The target is a DUF4888 domain-containing protein from Staphylococcus.

Target sequence: MWKNVRDALKEANIIDGNENETIDVNYKLKNGSENKISANGNSNGDFSKQNIDIESLTTINIKKVNISNFNERIDANNTWKNLTNKLKGQKIIKDGDKVTIHSKDQKDPKISGIVGQDFTEHKNYMLYKKDIDKITIN

Starting binder sequence: GIIIELVSPYKPVKVELEGKYVYVYFDKKINSEEELMELKNELAPYVKGVILHDMPKQAIILLELKDENEGKEIYEELKEKLS

This is the structural model for those sequences.
């Protein structure tokens, strides 16, 4: 799961996939247990050996340090669609899930939509890539 | 070496080996998530990859070493420290 989430973030251009990124993936088991997997953006390990029965992904937290390109911007609408399409294709999320991209800049809106519905909001709204720090799924 | 010196104070309870990957198991009664996140960060410069899997009663640090030989060496050293 963690690696598939990391790959989806990279394909959506939310991260570069390097050692200066920390990606925390929080998920629930069917018994309600909340678990976290934490690794740097360049990690390639996976816990497939653990045979864990995952109910749902809840939160992705992203911390970035030593940022070399503070001015890189990404389109909020396209980023939401690219991220959710990849996560759905990997069966990590499903139609009906509400996915929200958060920015640490308080002036930015929350980029929120429902998987499986047309996402027409926030077209041409440019987020700074450095500011994206959390994705929530409910 | 340095990996053993960093891990040993956290008193891991189990170790497993899979190729170049070493799984180090911790009891959450002994270590908090915050302590294990610090260990993960301390280990990062010495390994190809490090992952923390934090659960309510157990946590696992997964170490990716450079190759199967280093994996086996670290596994055997950590396993010896458990006994």
């Amino acid at each position: 799961m963690w690696k598939n989430v990391r790959d989806a973030l990279k394909e959506a251009n939310i991260i570069d996939g390097n050692e200066n990124e920390t990606i925390d993936v929080n998920y629930k088991l069917k018994n309600g247990s909340e678990n976290k997997i934490s690794a740097n953006g360049n990690s390639n390990g996976d816990f497939s050996k653990q045979n864990i029965d995952i109910e749902s992904l809840t939160t992705i937290n992203i911390k970035k340090v030593n940022i070399s390109n503070f001015n890189e911007r990404i389109d909020a609408n396209n980023t939401w669609k690219n991220l959710t399409n990849k996560l759905k294709g990997q069966k990590i999320i499903k139609d009906g899930d509400k996915v929200t991209i958060h920015s640490k800049d308080q002036k930015d809106p929350k980029i929120s939509g429902i998987v499986g519905q047309d996402f027409t909001e926030h077209k041409n709204y440019m987020l700074y890539k450095k500011d994206i720090d959390k994705i929530t799924i409910n | 070496g340095i990996i053993i010196e960093l891990v040993s104070p956290y008193k891991p309870v189990k170790v497993e080996l899979e190729g170049k990957y070493v799984y180090v198991y911790f009891d959450k009664k002994i270590n908090s998530e915050e302590e294990l996140m610090e260990l993960k960060n301390e280990l990062a410069p010495y390994v190809k990859g490090v992952i923390l899997h934090d659960m309510p009663k157990q946590a696992i640090i997964l170490l990716e070493l450079k190759d199967e030989n280093e994996g086996k060496e670290i596994y055997e050293e950590l396993k010896e420290k458990l006994s």

All structures and binding outcomes described here are computed predictions, and none has been measured experimentally.

The first candidate, E16L/E33T/K40R, is predicted to bind worse than the starting design. The binder's Glu16 (first strand) and Glu33 (second helix) lose their salt bridges to the target's Lys49 and Lys36. Further along that helix, Arg40 stays against target Ser38 and trades contact with Ala39 for a hydrogen bond to Asn40, probably too little to offset two lost charge pairs.

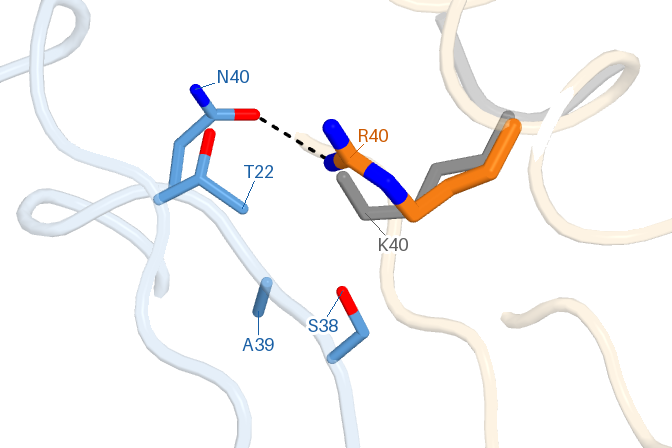
K40R near target Ser38, Ala39 and Asn40, with the old side chain gray, the new one orange and target residues blue. Dashes in these pictures mark polar contacts in a single prediction; the discussion ignores those that don't recur across predictions.

D54W/P56S/Q58Y is predicted to improve binding and becomes the best design so far. Trp54, on the binder's third strand, keeps the backbone pairing with target Lys36. In the following loop, Ser56 makes a backbone hydrogen bond to target Asn35, which proline only grazed, while position 58 still has no steady contact. Elsewhere, binder Tyr23 gains a hydrogen bond to the backbone of target Asp46, and His53 leaves target Ile52. Replacing proline frees a backbone amide, which may help, but the three mutations cannot be separated and all are carried forward.

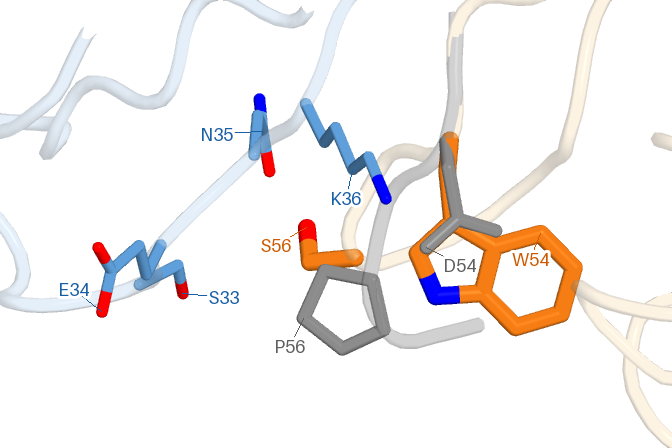
P56S and D54W beside target Ser33, Glu34, Asn35 and Lys36.

Y21K/I60P/E64T is predicted to bind far worse than this new best. Binder position 21, on the second strand, loses its contact with target Gly45. On the fourth strand, Pro60 retains target Phe47 but not Gln50, and Thr64 gives up a marginal contact with Asn44. Proline fits poorly within a strand, and distortion could explain why the binder's Tyr23 also loses its hydrogen bond.

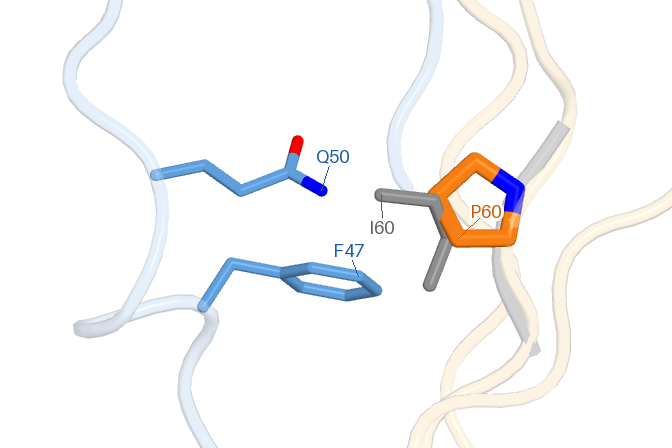
I60P with target Phe47 and Gln50.

The mutations E16V/E18N/L62A are predicted to impair binding. The two binder glutamates only brush the target in the best design so far, and their replacements make no steady contact. Leu62, on the fourth strand, covers target Gly45 and Phe47, whereas alanine reaches only Phe47, suggesting that this patch needs a longer side chain.

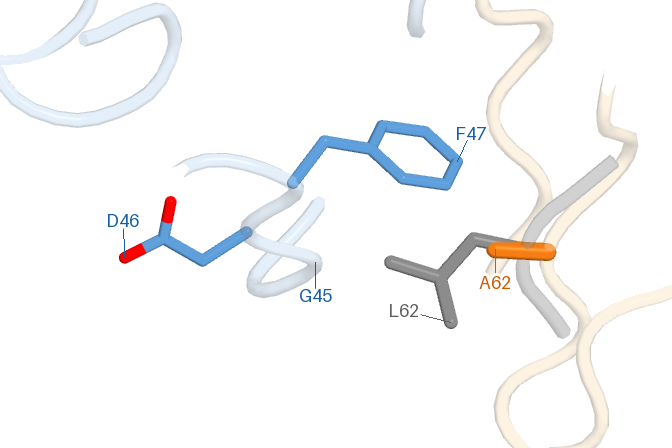
L62A with target Gly45, Asp46 and Phe47.

A44Y/H53F is also predicted to be deleterious. Tyr44, on the binder's second helix, finds new contacts with target Glu19 and Asn40. On the third strand, Phe53 still lies against target Ile37 and Phe47 and adds Gln50, but it cannot make histidine's hydrogen bond to Tyr27. That loss, along with contacts shed by binder Tyr23, Ile51 and Ile60, may outweigh the added packing.

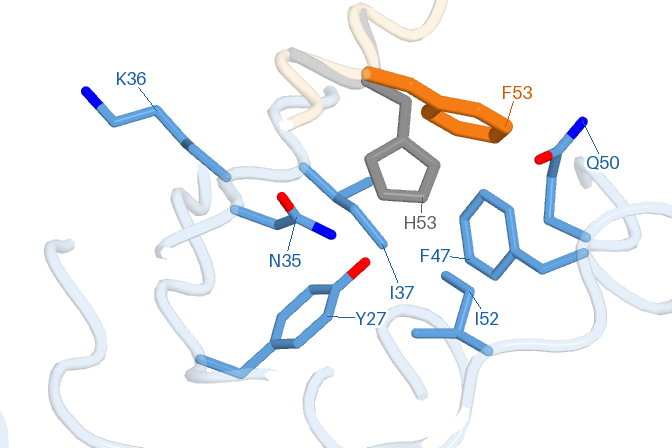
H53F among target Tyr27, Ile37, Phe47 and Gln50.

With E16N/Y23F/E33Q, the binder is predicted to bind worse. Asn16 makes no steady contact. Phe23 rests on target Phe47 but lacks the hydroxyl that would bond to the Asp46 backbone, and Gln33 reduces the salt bridge with target Lys36 to a neutral hydrogen bond. These conservative changes keep the shape but remove polar chemistry that probably matters.

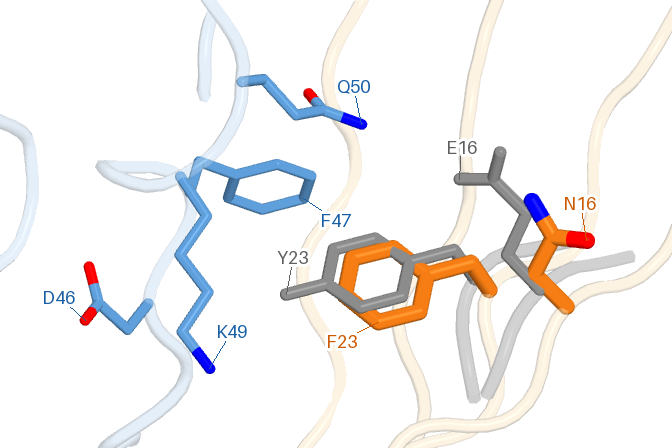
Y23F and E16N near target Asp46, Phe47, Lys49 and Gln50.

V50Q/L62F is predicted to impair binding severely. Binder position 50, on the third strand, only skims the target with either side chain. Phe62 keeps target Phe47 but exchanges Gly45 for Gln50, while binder Ile60 loses Phe47 and Tyr23 loses its hydrogen bond. The larger ring may crowd its neighbors.

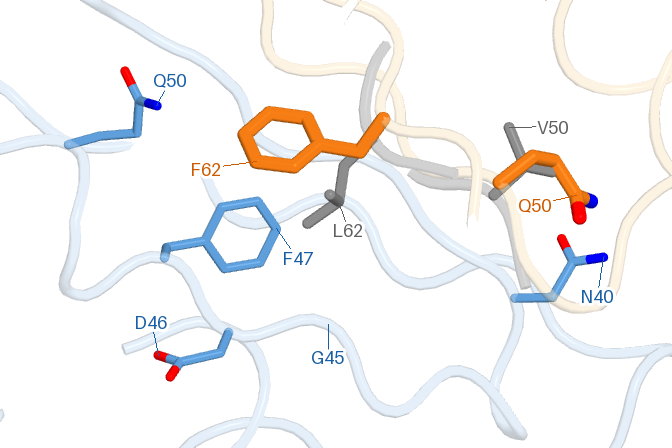
L62F and V50Q with target Asn40, Gly45, Phe47 and Gln50.

The candidate E16D/H53R is predicted to bind much worse. Asp16 only grazes target Lys49. Arg53 keeps the hydrogen bond to target Tyr27 and the packing on Ile37 and Phe47, and even adds Asn35 and Ile52. However, binder Tyr23 and Ser56 both lose their hydrogen bonds, so a long, charged side chain may fit this partly hydrophobic site only at its neighbors' expense.

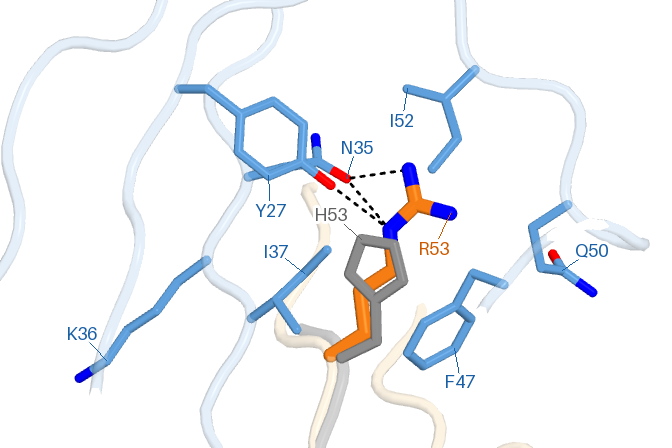
H53R among target Tyr27, Asn35, Ile37, Phe47 and Ile52.

H53Q/W54D, which restores the original aspartate, is predicted to be deleterious. Gln53 reproduces histidine's contacts with target Tyr27, Ile37 and Phe47, and Asp54 still pairs with the Lys36 backbone. The visible loss is the bond from binder Ser56 to target Asn35, which either mutation could have disturbed.

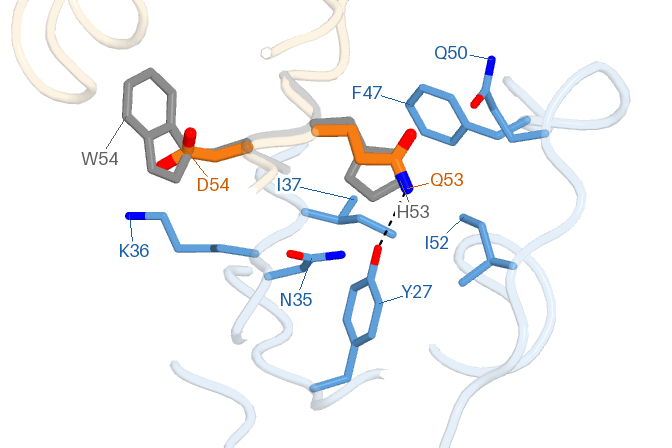
H53Q and W54D with target Tyr27, Asn35, Lys36, Ile37 and Phe47.

Y21L/L52I is predicted to bind worse too. Ile52, on the binder's third strand, preserves the backbone pairing with target Ser38, and Trp54 gains packing on target Lys36. Leu21, however, does not reach target Gly45 as tyrosine does, the only evident cost at the interface.

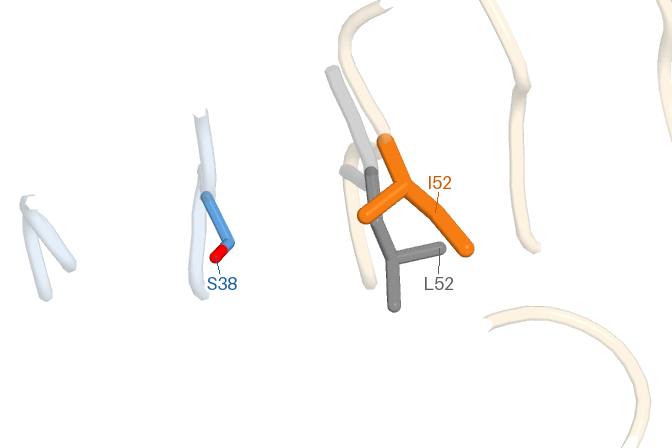
L52I opposite target Ser38.

For E16Q/E33T, the prediction is much worse binding. Gln16 remains peripheral, but Thr33 scarcely reaches target Lys36, where glutamate both packs and forms a salt bridge. Binder Met55 also leaves target Asn35. Every replacement of Glu33 so far has removed the charge and accompanied a decline, suggesting that the pairing matters.

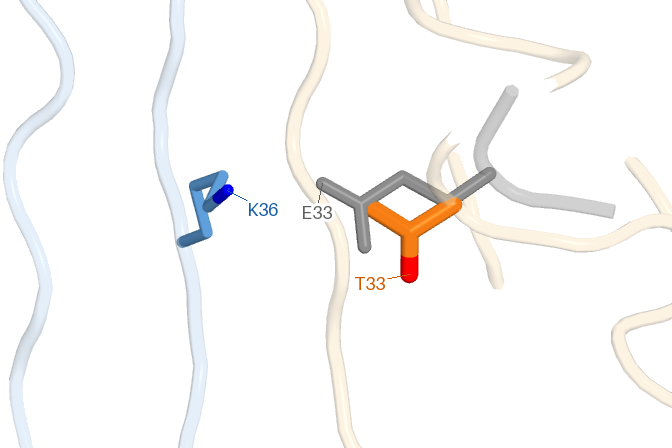
E33T facing target Lys36.

W54Y/L62P is predicted to be strongly deleterious. Tyr54 maintains the backbone pairing with target Lys36, but Pro62 loses target Gly45. Binder Ile51 also loses target Ser43 and Gly45, and Tyr23 its hydrogen bond, although Tyr21 picks up target Phe47. Once again, a proline in the fourth strand may be deforming the sheet.

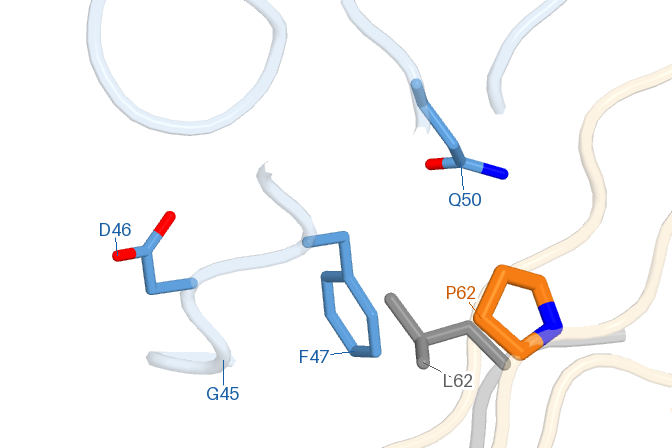
L62P with target Gly45, Asp46, Phe47 and Gln50.

The combination E16Y/Y21W/K40Q is predicted to bind far worse. Tyr16 has no steady partner, while Trp21 keeps target Gly45 and adds Asn44. Gln40 hydrogen-bonds to the backbone of target Ser38, but lysine's packing on Ser38 and Ala39 disappears, as does that of binder Met37 on Ser38. The helix may therefore sit less snugly on the target's strand.

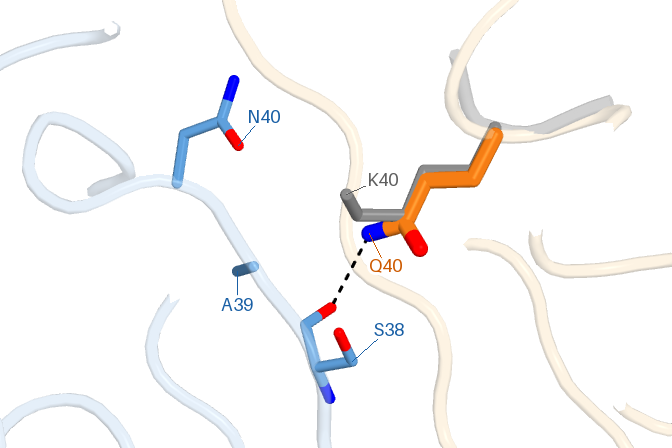
K40Q beside target Ser38, Ala39 and Asn40.

W54F/M55Y is predicted to impair binding greatly. Phe54 keeps its backbone bond to target Lys36 and also packs against it, Tyr55 lies on target Asn35 as methionine does, and binder His53 gains packing on target Tyr27. These contacts do not explain the decline.

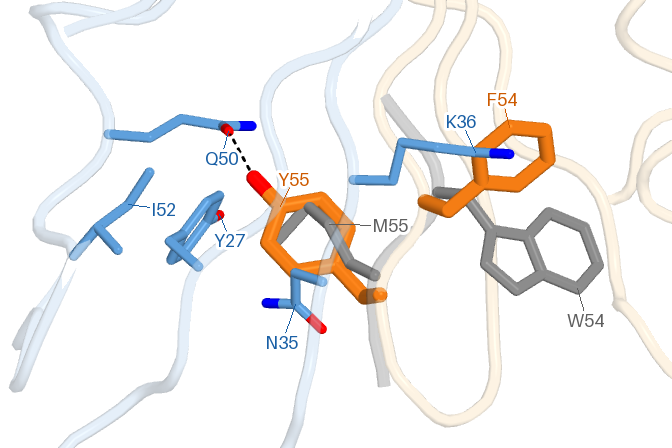
M55Y and W54F near target Tyr27, Asn35, Lys36 and Ile52.

H53M/E64H is likewise predicted to bind far worse. Met53 touches target Ile37 and Gln50 but loses both Phe47 and the hydrogen bond to Tyr27, and His64 makes no steady contact. Binder Ile60 and Leu62 also come off Phe47, suggesting that the whole cluster around this target ring loosens.

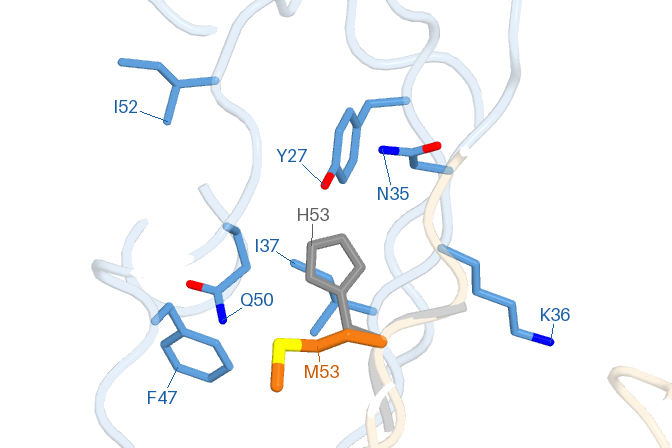
H53M among target Tyr27, Ile37, Phe47 and Gln50.

The pair E16H/Y21S is predicted to be deleterious. Neither new side chain holds a target contact. With the Tyr21 ring gone from target Gly45, binder Leu62 loses Gly45 too, Ile51 loses target Ser43, and Tyr23 loses its hydrogen bond. The ring may help seat this target loop.

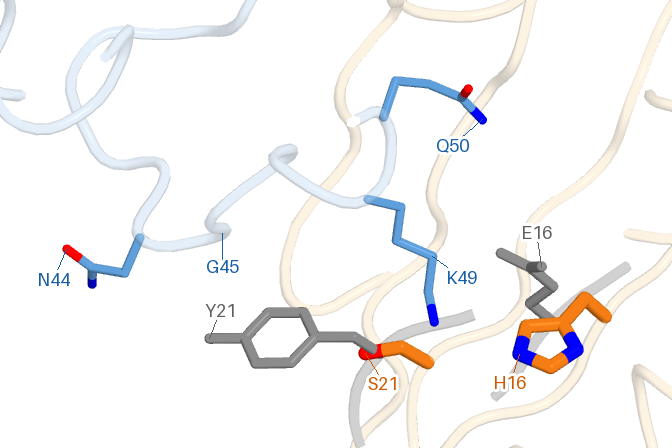
Y21S and E16H near target Asn44, Gly45, Lys49 and Gln50.

E16D/M55N/L62F is predicted to bind much worse. The binding mode is too uncertain to assign new contacts. The mutations replace binder Met55, which lies on target Asn35, and Leu62, which covers target Gly45 and Phe47, so both ends of the interface may be disturbed.

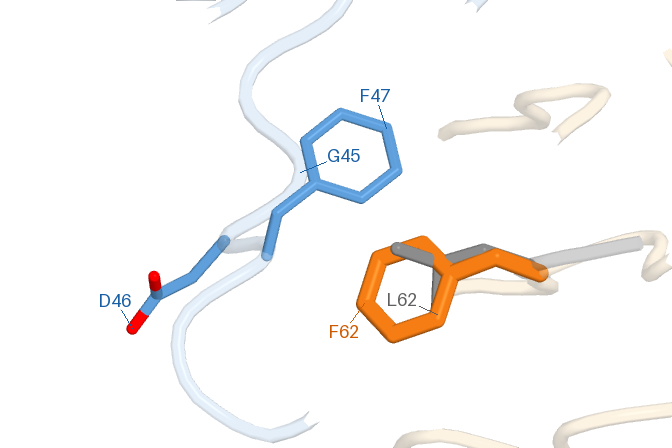
L62F with target Gly45, Asp46 and Phe47.

G1S/V13T is predicted to be beneficial, and both mutations are carried forward into the best design so far. Neither the binder's N-terminal residue nor position 13, on its first strand, contacts the target steadily before or after. The interface offers no explanation, though an effect on the binder's own fold is possible.

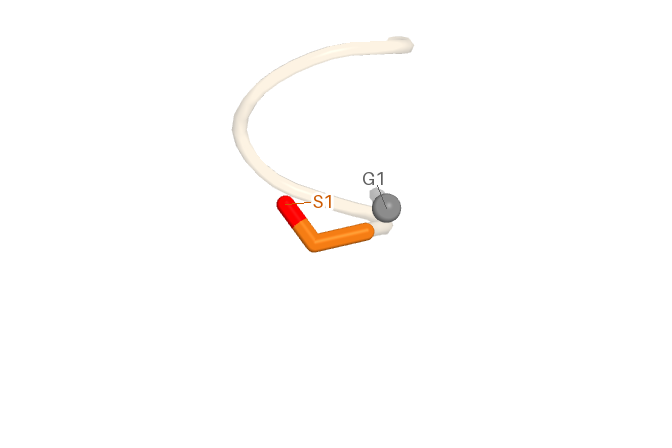
G1S, with no target residue close enough to be drawn.

Against this updated design, Y23K/V50A/I51L is predicted to bind worse. Lys23 loses tyrosine's hydrogen bond to target Asp46 and its packing on Lys49 and Gln50, and neighboring binder Tyr25 loses its bond to target Gln50. Ala50 remains marginal, while Leu51 keeps target Ala39, Gly45 and Phe47 and trades Ser43 for Trp2 and Ile37. The losses around position 23 seem the likeliest cause.

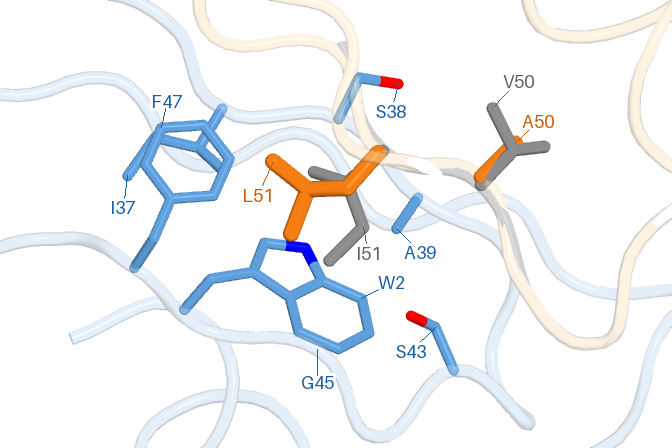
I51L and V50A with target Trp2, Ile37, Ala39, Ser43, Gly45 and Phe47.

The best design overall carries G1S/V13T/D54W/P56S/Q58Y. It has a confidently modelled interface and is predicted to bind far better than the starting design.

Final binder sequence: SIIIELVSPYKPTKVELEGKYVYVYFDKKINSEEELMELKNELAPYVKGVILHWMSKYAIILLELKDENEGKEIYEELKEKLS

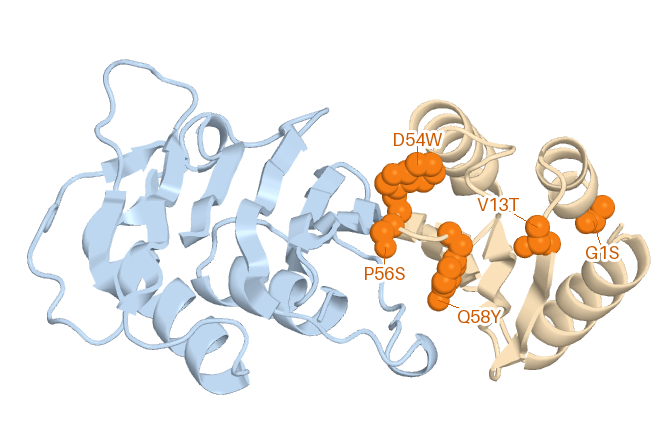
The final complex, with the target pale blue, the binder pale orange and side chains that differ from the start as orange spheres.

Since every candidate combines mutations, preferences at single positions are inferences. The predictions favor a binder strand that pairs through Leu52 and Trp54 with the backbone of target Ser38 and Lys36, followed by Met55 and Ser56 against target Asn35. Around target Phe47 they favor aliphatic side chains, the binder's Ile51, Ile60 and Leu62, together with His53, which both packs there and hydrogen-bonds to target Tyr27.

At the edges, the favored binder has tyrosines at 21, 23 and 25 for target Gly45, Asp46 and Gln50, glutamates at 18 and 33 for target Lys49 and Lys36, and Met37 and Lys40 resting on target Ser38. The predictions argue against proline in the fourth strand, shrinking or enlarging Leu62, replacing His53, and removing the charge of Glu33 or the hydroxyl of Tyr23. They give little reason to pursue extra contacts that come at the cost of the existing hydrogen bonds and packing.